The target is a bacterial transcriptional regulator of the MerR family.

Target sequence: MESHLSIDEASRRTGLTAYTLRYYERIGLLAPVGRAAGGQRRYAASDMAWIEFLLRLRTTRMPIGKMQAFARLRSAGDATVPERRQMLEEHLSDVLAEIEAMRQSAAALQDKIAYYRAFAQSPAAA

Starting nanobody, numbered sequentially along the chain: QVQLQESGGGLVQAGGSLRLSCAASGSIANADFMGWYRQAPGKQREFVAISVGGFTLYAGSVKGRFTISRDNAKNTVYLQMNSLEPEDTAVYYCNVKIDGENYWGQGTQVTVSA

All structures and binding effects here are predictions, not measurements, and may be mistaken.

What happens with G53E/A59V/K97D? The binder's G53 and A59, in CDR2, graze the target's R72 and Q86 respectively, and K97, in CDR3, grazes its A76. The mutant ranks lower than the starting design, which stays the parent. It has no reliable bound arrangement, so contacts cannot explain the result. The added negative charge may be unwelcome near a surface bearing E83 and E90.

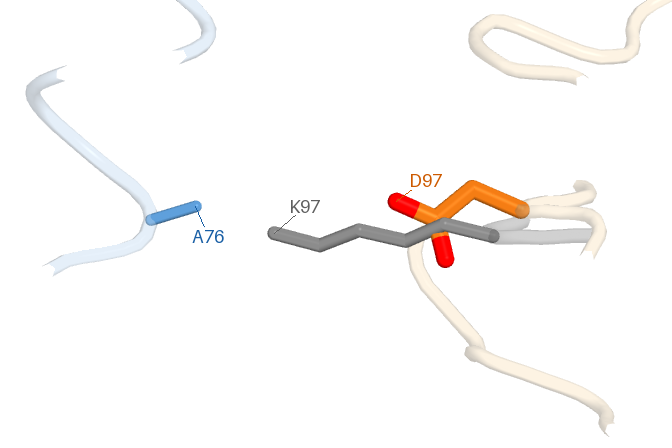
K97D near target A76, overlaid on the parent's pose, with the old side chain gray, the new one orange and the target residue blue. Each close-up shows one of several predicted models, with close polar atoms joined by dashes; the discussion ignores those that don't recur across predictions.

How does V52I/F55Y/N102S fare? In CDR2, V52 rests against the target's helical A69, R72 and L73, and F55 against its K66, A69 and M87. N102, in CDR3, makes no lasting contact. This mutant comes out ahead in the prediction and becomes the parent.

I52 and Y55 keep the same partners, and S102 stays off the target. Binder K97 now leans on target A76, while I50 loses its packing against target L73 and E83, and G60 its backbone hydrogen bond to target Q86. The slightly larger side chains may fit the patch more snugly, though no single change can take the credit.

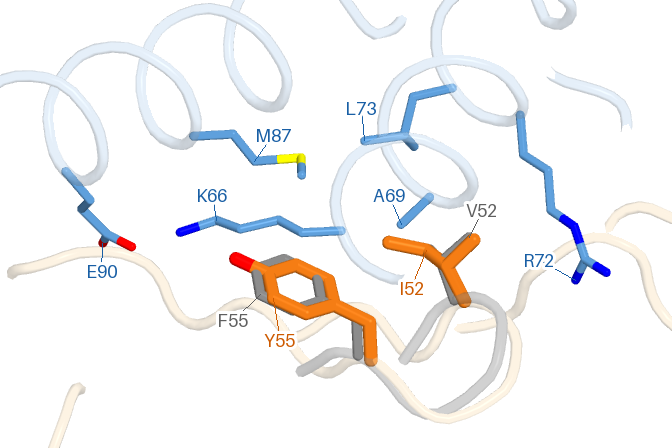
F55Y and V52I with target K66, A69, R72, L73, M87 and E90.

What about I52T/L57V? I52 covers target A69, R72 and L73, and L57, also in CDR2, lies against target E83, Q86 and M87. Computed binding goes down sharply, and the mutant cannot be placed on the target with confidence. Both side chains get shorter and threonine adds a polar hydroxyl, so the pair probably gives up hydrophobic packing.

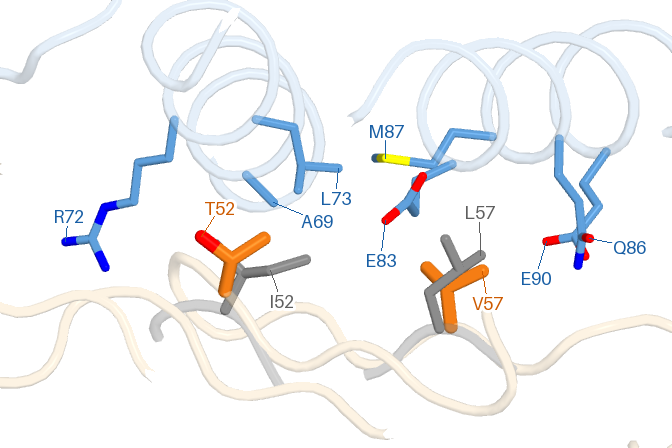
L57V and I52T on the parent's pose, with target A69, R72, L73, E83, Q86 and M87.

Where does G54D/K97V land? G54, in CDR2, has no regular partner on the target, while K97 leans on target A76. The mutant ranks higher, and both changes are carried forward. Neither new residue holds a steady contact, so the contacts leave the gain unexplained. Aspartate might restrain the loop more than glycine does, or the shift in charge might suit the target's K66 and R72.

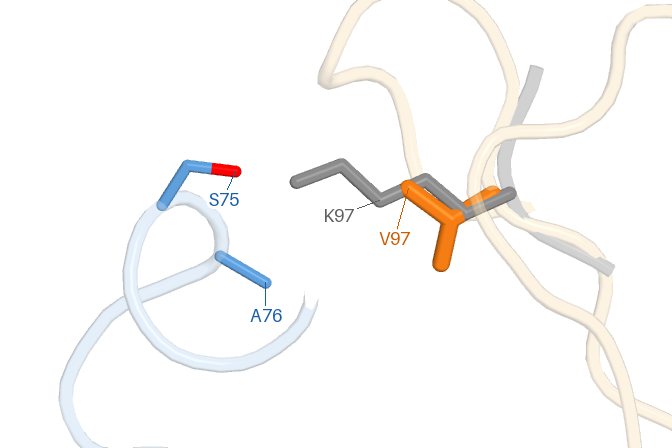
K97V beside target S75 and A76.

What does I52V/Y58G do? I52 sits on target A69, R72 and L73, and Y58, in CDR2, makes a backbone hydrogen bond to target Q86. The pair comes out behind in the prediction. V52 and G58 preserve those contacts, and the earlier ones of binder I50 and G60 return, but L57 lets go of target M87. Trimming the two side chains may shift how CDR2 sits on the helices.

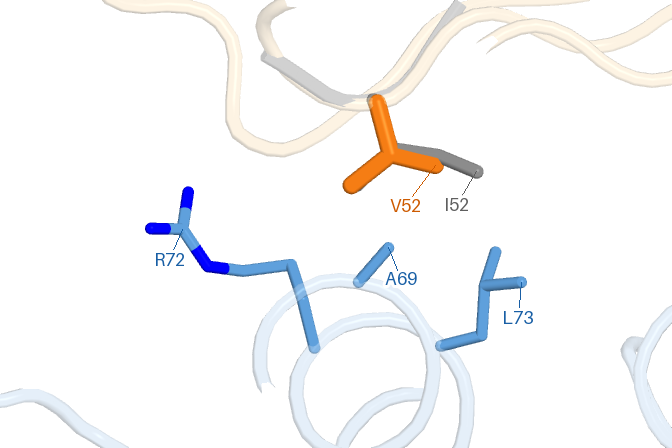
I52V against target A69, R72 and L73.

How does CDR1 respond to D32E/F33M? D32 only brushes target R72, whereas the F33 ring lies across target L73, A76 and the loop residue T80. Computed binding goes down. E32 now presses on target R72 and binder I50 on target E83, but M33 reaches only R72 and L73. Losing the ring's coverage of A76 and T80 plausibly outweighs the added contacts, although the two changes are not separated.

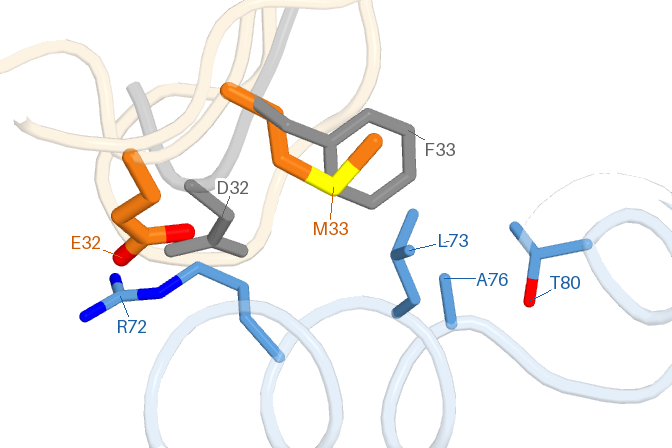
F33M and D32E with target R72, L73, A76 and T80.

And I50K/L57H? In the parent's CDR2, I50 skims target L73 and E83, and L57 rests on target E83 and M87. This mutant ranks far lower, with no trustworthy placement on the target. Lysine could in principle pair with E83, but the neighboring L73 and M87 are greasy, and burying charged or polar groups beside them likely costs more than it returns.

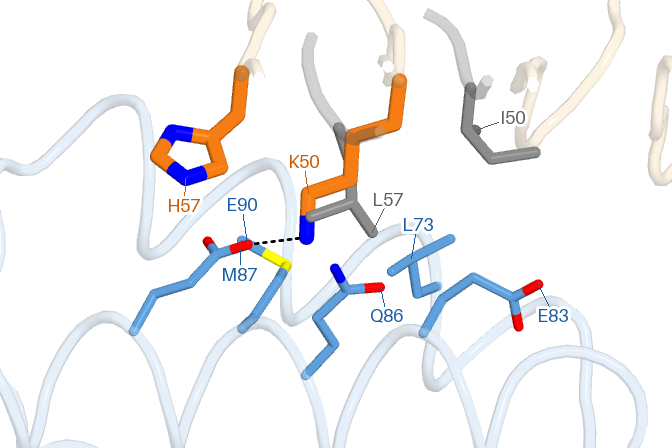
L57H and I50K with target L73, E83, Q86, M87 and E90.

What is the effect of Y55T alone? The binder's tyrosine spans target K66, A69 and M87. With threonine in its place, the design comes out behind in the prediction. T55 retains only A69, which suggests that this position needs a large side chain to bridge from K66 to M87.

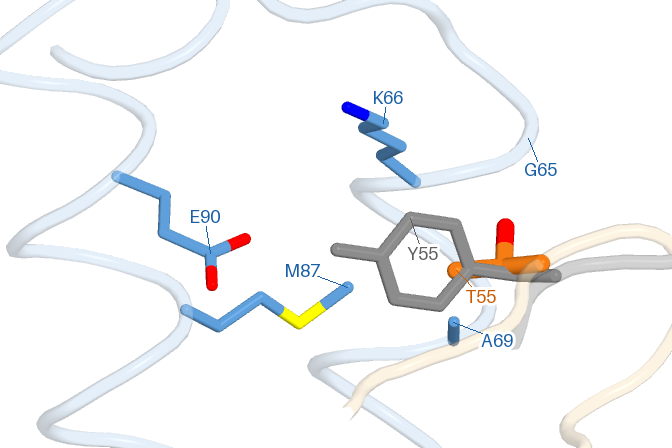
Y55T with target G65, K66, A69, M87 and E90.

How does I52V/D54G compare with the parent? It restores two starting residues, replacing the isoleucine on target A69, R72 and L73 and an aspartate with no steady contact. Computed binding goes down a long way, and no dependable complex emerges. A smaller side chain at 52 together with a more flexible loop may leave CDR2 poorly seated.

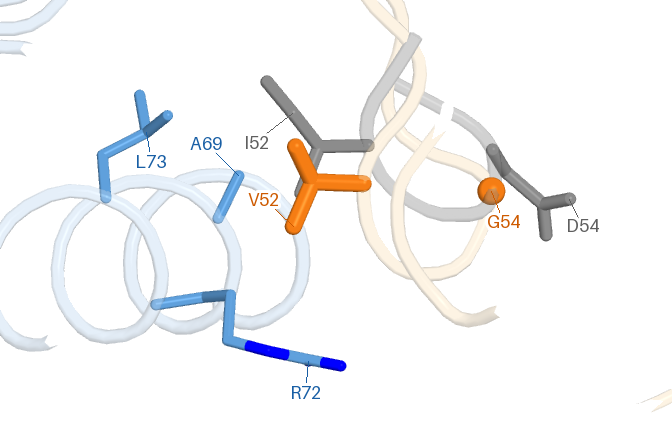
I52V and D54G with target A69, R72 and L73.

What if the set is I52V/D54G/Y55F? Alongside I52 on its A69, R72 and L73 patch and the unpartnered D54, this replaces Y55, which touches target K66, A69 and M87. The mutant ranks far below the parent. Here a complex is modelled, with the same partners at 52 and 55, none at 54, and binder I50 now against target E83. The contacts do not account for the drop, which may reflect finer fit or loop shape.

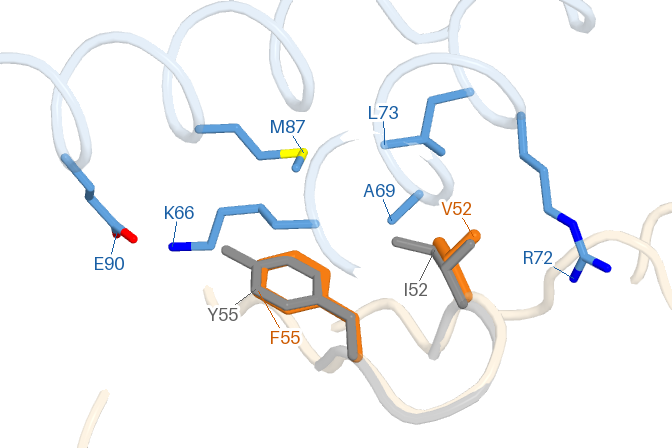
Y55F and I52V with target K66, A69, R72, L73, M87 and E90.

What comes of D32S/I52G/Y55F? D32 lies at the edge of target R72, I52 covers target A69, R72 and L73, and Y55 meets target K66, A69 and M87. The combination falls far behind in the prediction and finds no convincing position on the target. Glycine removes the side chain at 52 altogether, probably leaving a gap, but the other changes may contribute too.

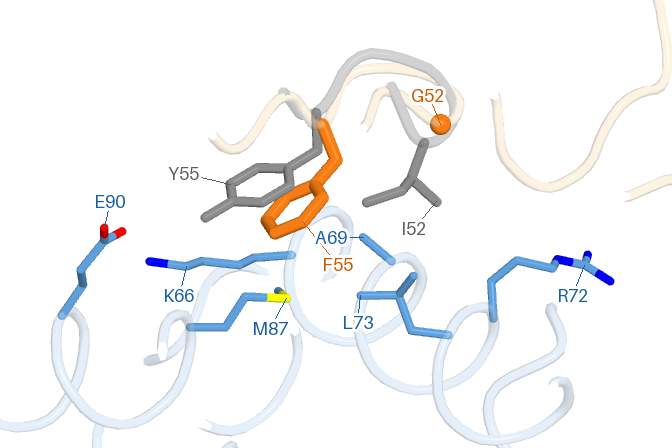
Y55F and I52G on the parent's pose, with target K66, A69, R72, L73 and M87.

Does E101K make a difference? E101 is in CDR3 and has no persistent contact with the target. The mutant ranks about level with the parent, which is kept. K101 finds no partner either, so this position is presumably too far from the interface for a charge reversal to matter much.

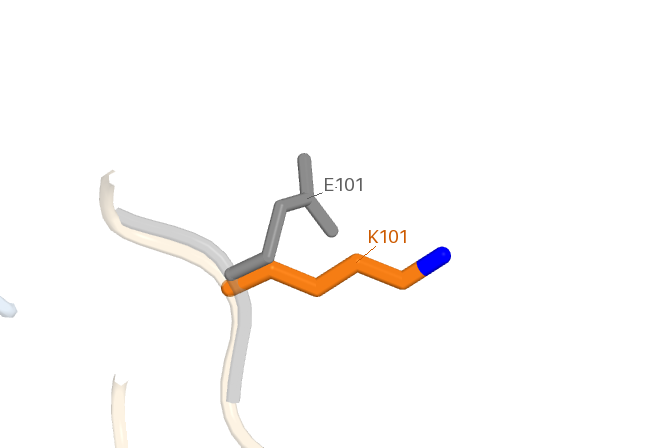
E101K, with no target residue close enough to draw.

How about D32N? The CDR1 aspartate makes only glancing contact with target R72. Computed binding goes down steeply, and the bound arrangement becomes uncertain. Asparagine is nearly the same size but neutral, so the likely loss is an attraction to the positive R72. Charges act over a distance, and a residue can matter without being tightly packed.

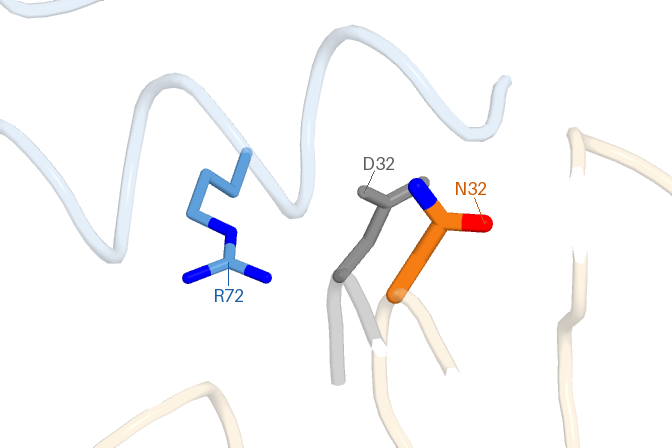
D32N near target R72.

What does F33V bring? The parent's ring lies over target L73, A76 and T80. This mutant ranks much lower and yields no reliable complex. Valine is still hydrophobic, so greasiness alone seems insufficient. Together with the earlier methionine mutant, this points to a need for a broad, flat ring.

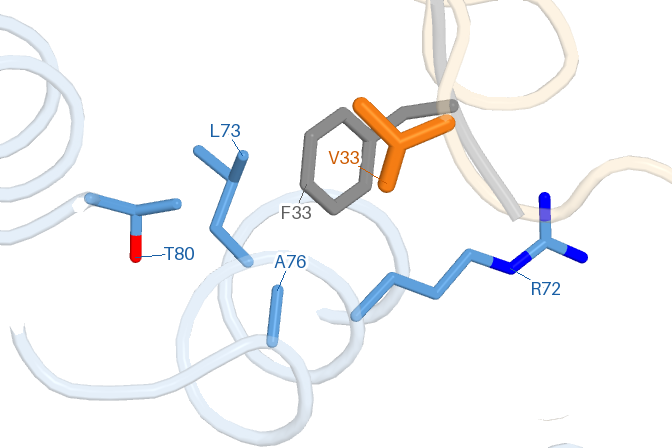
F33V with target R72, L73, A76 and T80.

Which way does A59Y go? A59, in CDR2, just reaches target Q86. Computed binding is essentially unchanged, and the parent keeps its alanine. Y59 also does no more than graze Q86, suggesting that its extra bulk points away from the interface.

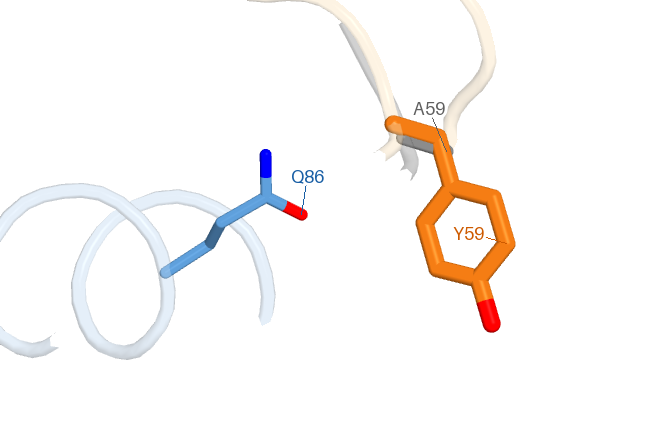
A59Y near target Q86.

Where does M34V/Y55F rank? M34, in CDR1, makes no steady contact, while Y55 lies against target K66, A69 and M87. The mutant comes out behind in the prediction. V34 stays off the target, F55 keeps the same partners and binder I50 gains target E83, so the contacts offer no clear cause. The tyrosine hydroxyl may help, or M34 may support CDR1 from within the fold.

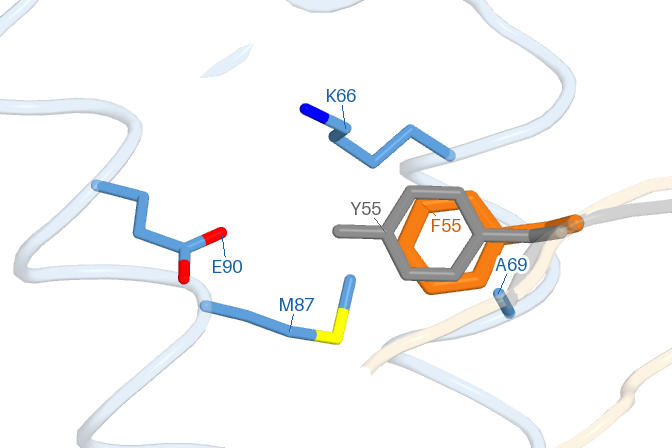
Y55F with target K66, A69, M87 and E90.

What happens with V97Y? The CDR3 valine has no lasting contact with the target. Computed binding goes up, and the mutant becomes the parent. Y97 lies against target S75 and A76 and forms a hydrogen bond to the S75 backbone. Tyrosine probably suits the spot because its ring spans a gap that valine cannot, while carrying a hydroxyl that can meet the backbone.

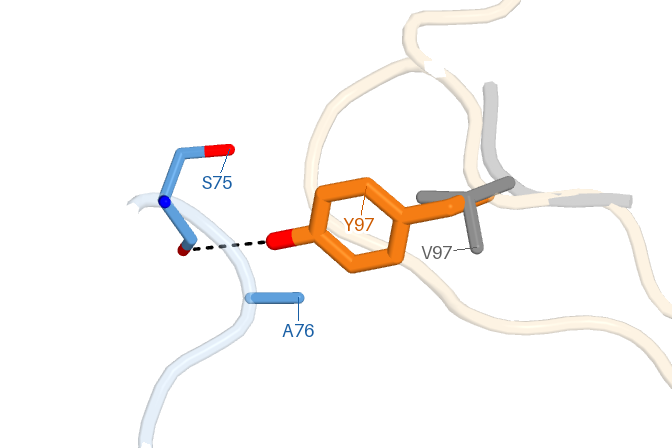
V97Y with target S75 and A76.

The best design overall is V52I/G54D/F55Y/K97Y/N102S. It ranks far higher than the starting nanobody, and its interface is predicted with moderate confidence.

Final sequence: QVQLQESGGGLVQAGGSLRLSCAASGSIANADFMGWYRQAPGKQREFVAISIGDYTLYAGSVKGRFTISRDNAKNTVYLQMNSLEPEDTAVYYCNVYIDGESYWGQGTQVTVSA

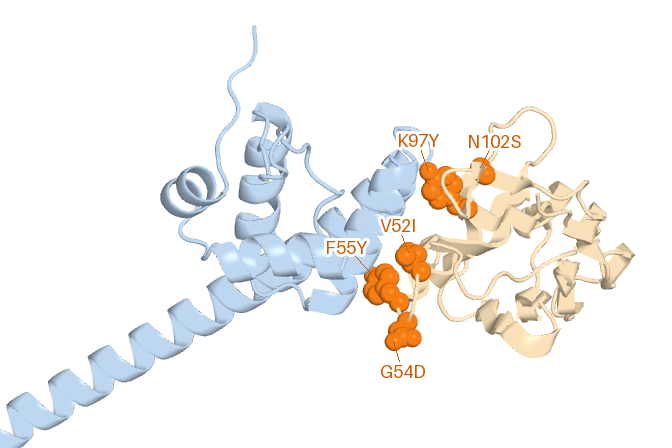
The whole final complex, with the target pale blue, the binder pale orange and side chains that differ from the start as orange spheres.

So what does this target want? The predictions favor large hydrophobic and aromatic side chains spread over its helical face. On the binder, that means a phenylalanine at 33 over target R72, L73, A76 and T80, an isoleucine at 52 on target A69, R72 and L73, and a large ring at 55 reaching from target K66 to M87. Leucine at 57 covers target E83 and M87, and tyrosine at 97 extends the interface to target S75 and A76. Single changes support the rings at 33, 55 and 97, as well as a negative charge at 32 near target R72. The preferences for I52, D54, L57 and tyrosine over phenylalanine at 55 rest on combined changes.

Around this core, the modelled binder uses framework Y37 to hydrogen bond to target E83, F47 to cover target P82, E83 and Q86, and K63 to form a salt bridge with target E90, though none of these was varied. Binder Y58 adds a backbone hydrogen bond to target Q86, and positions 59 and 101 tolerate the changes tried. The predictions argue against shrinking the rings at 33 and 55, neutralizing D32, or combining changes that put smaller or more polar residues at 50, 52 and 57.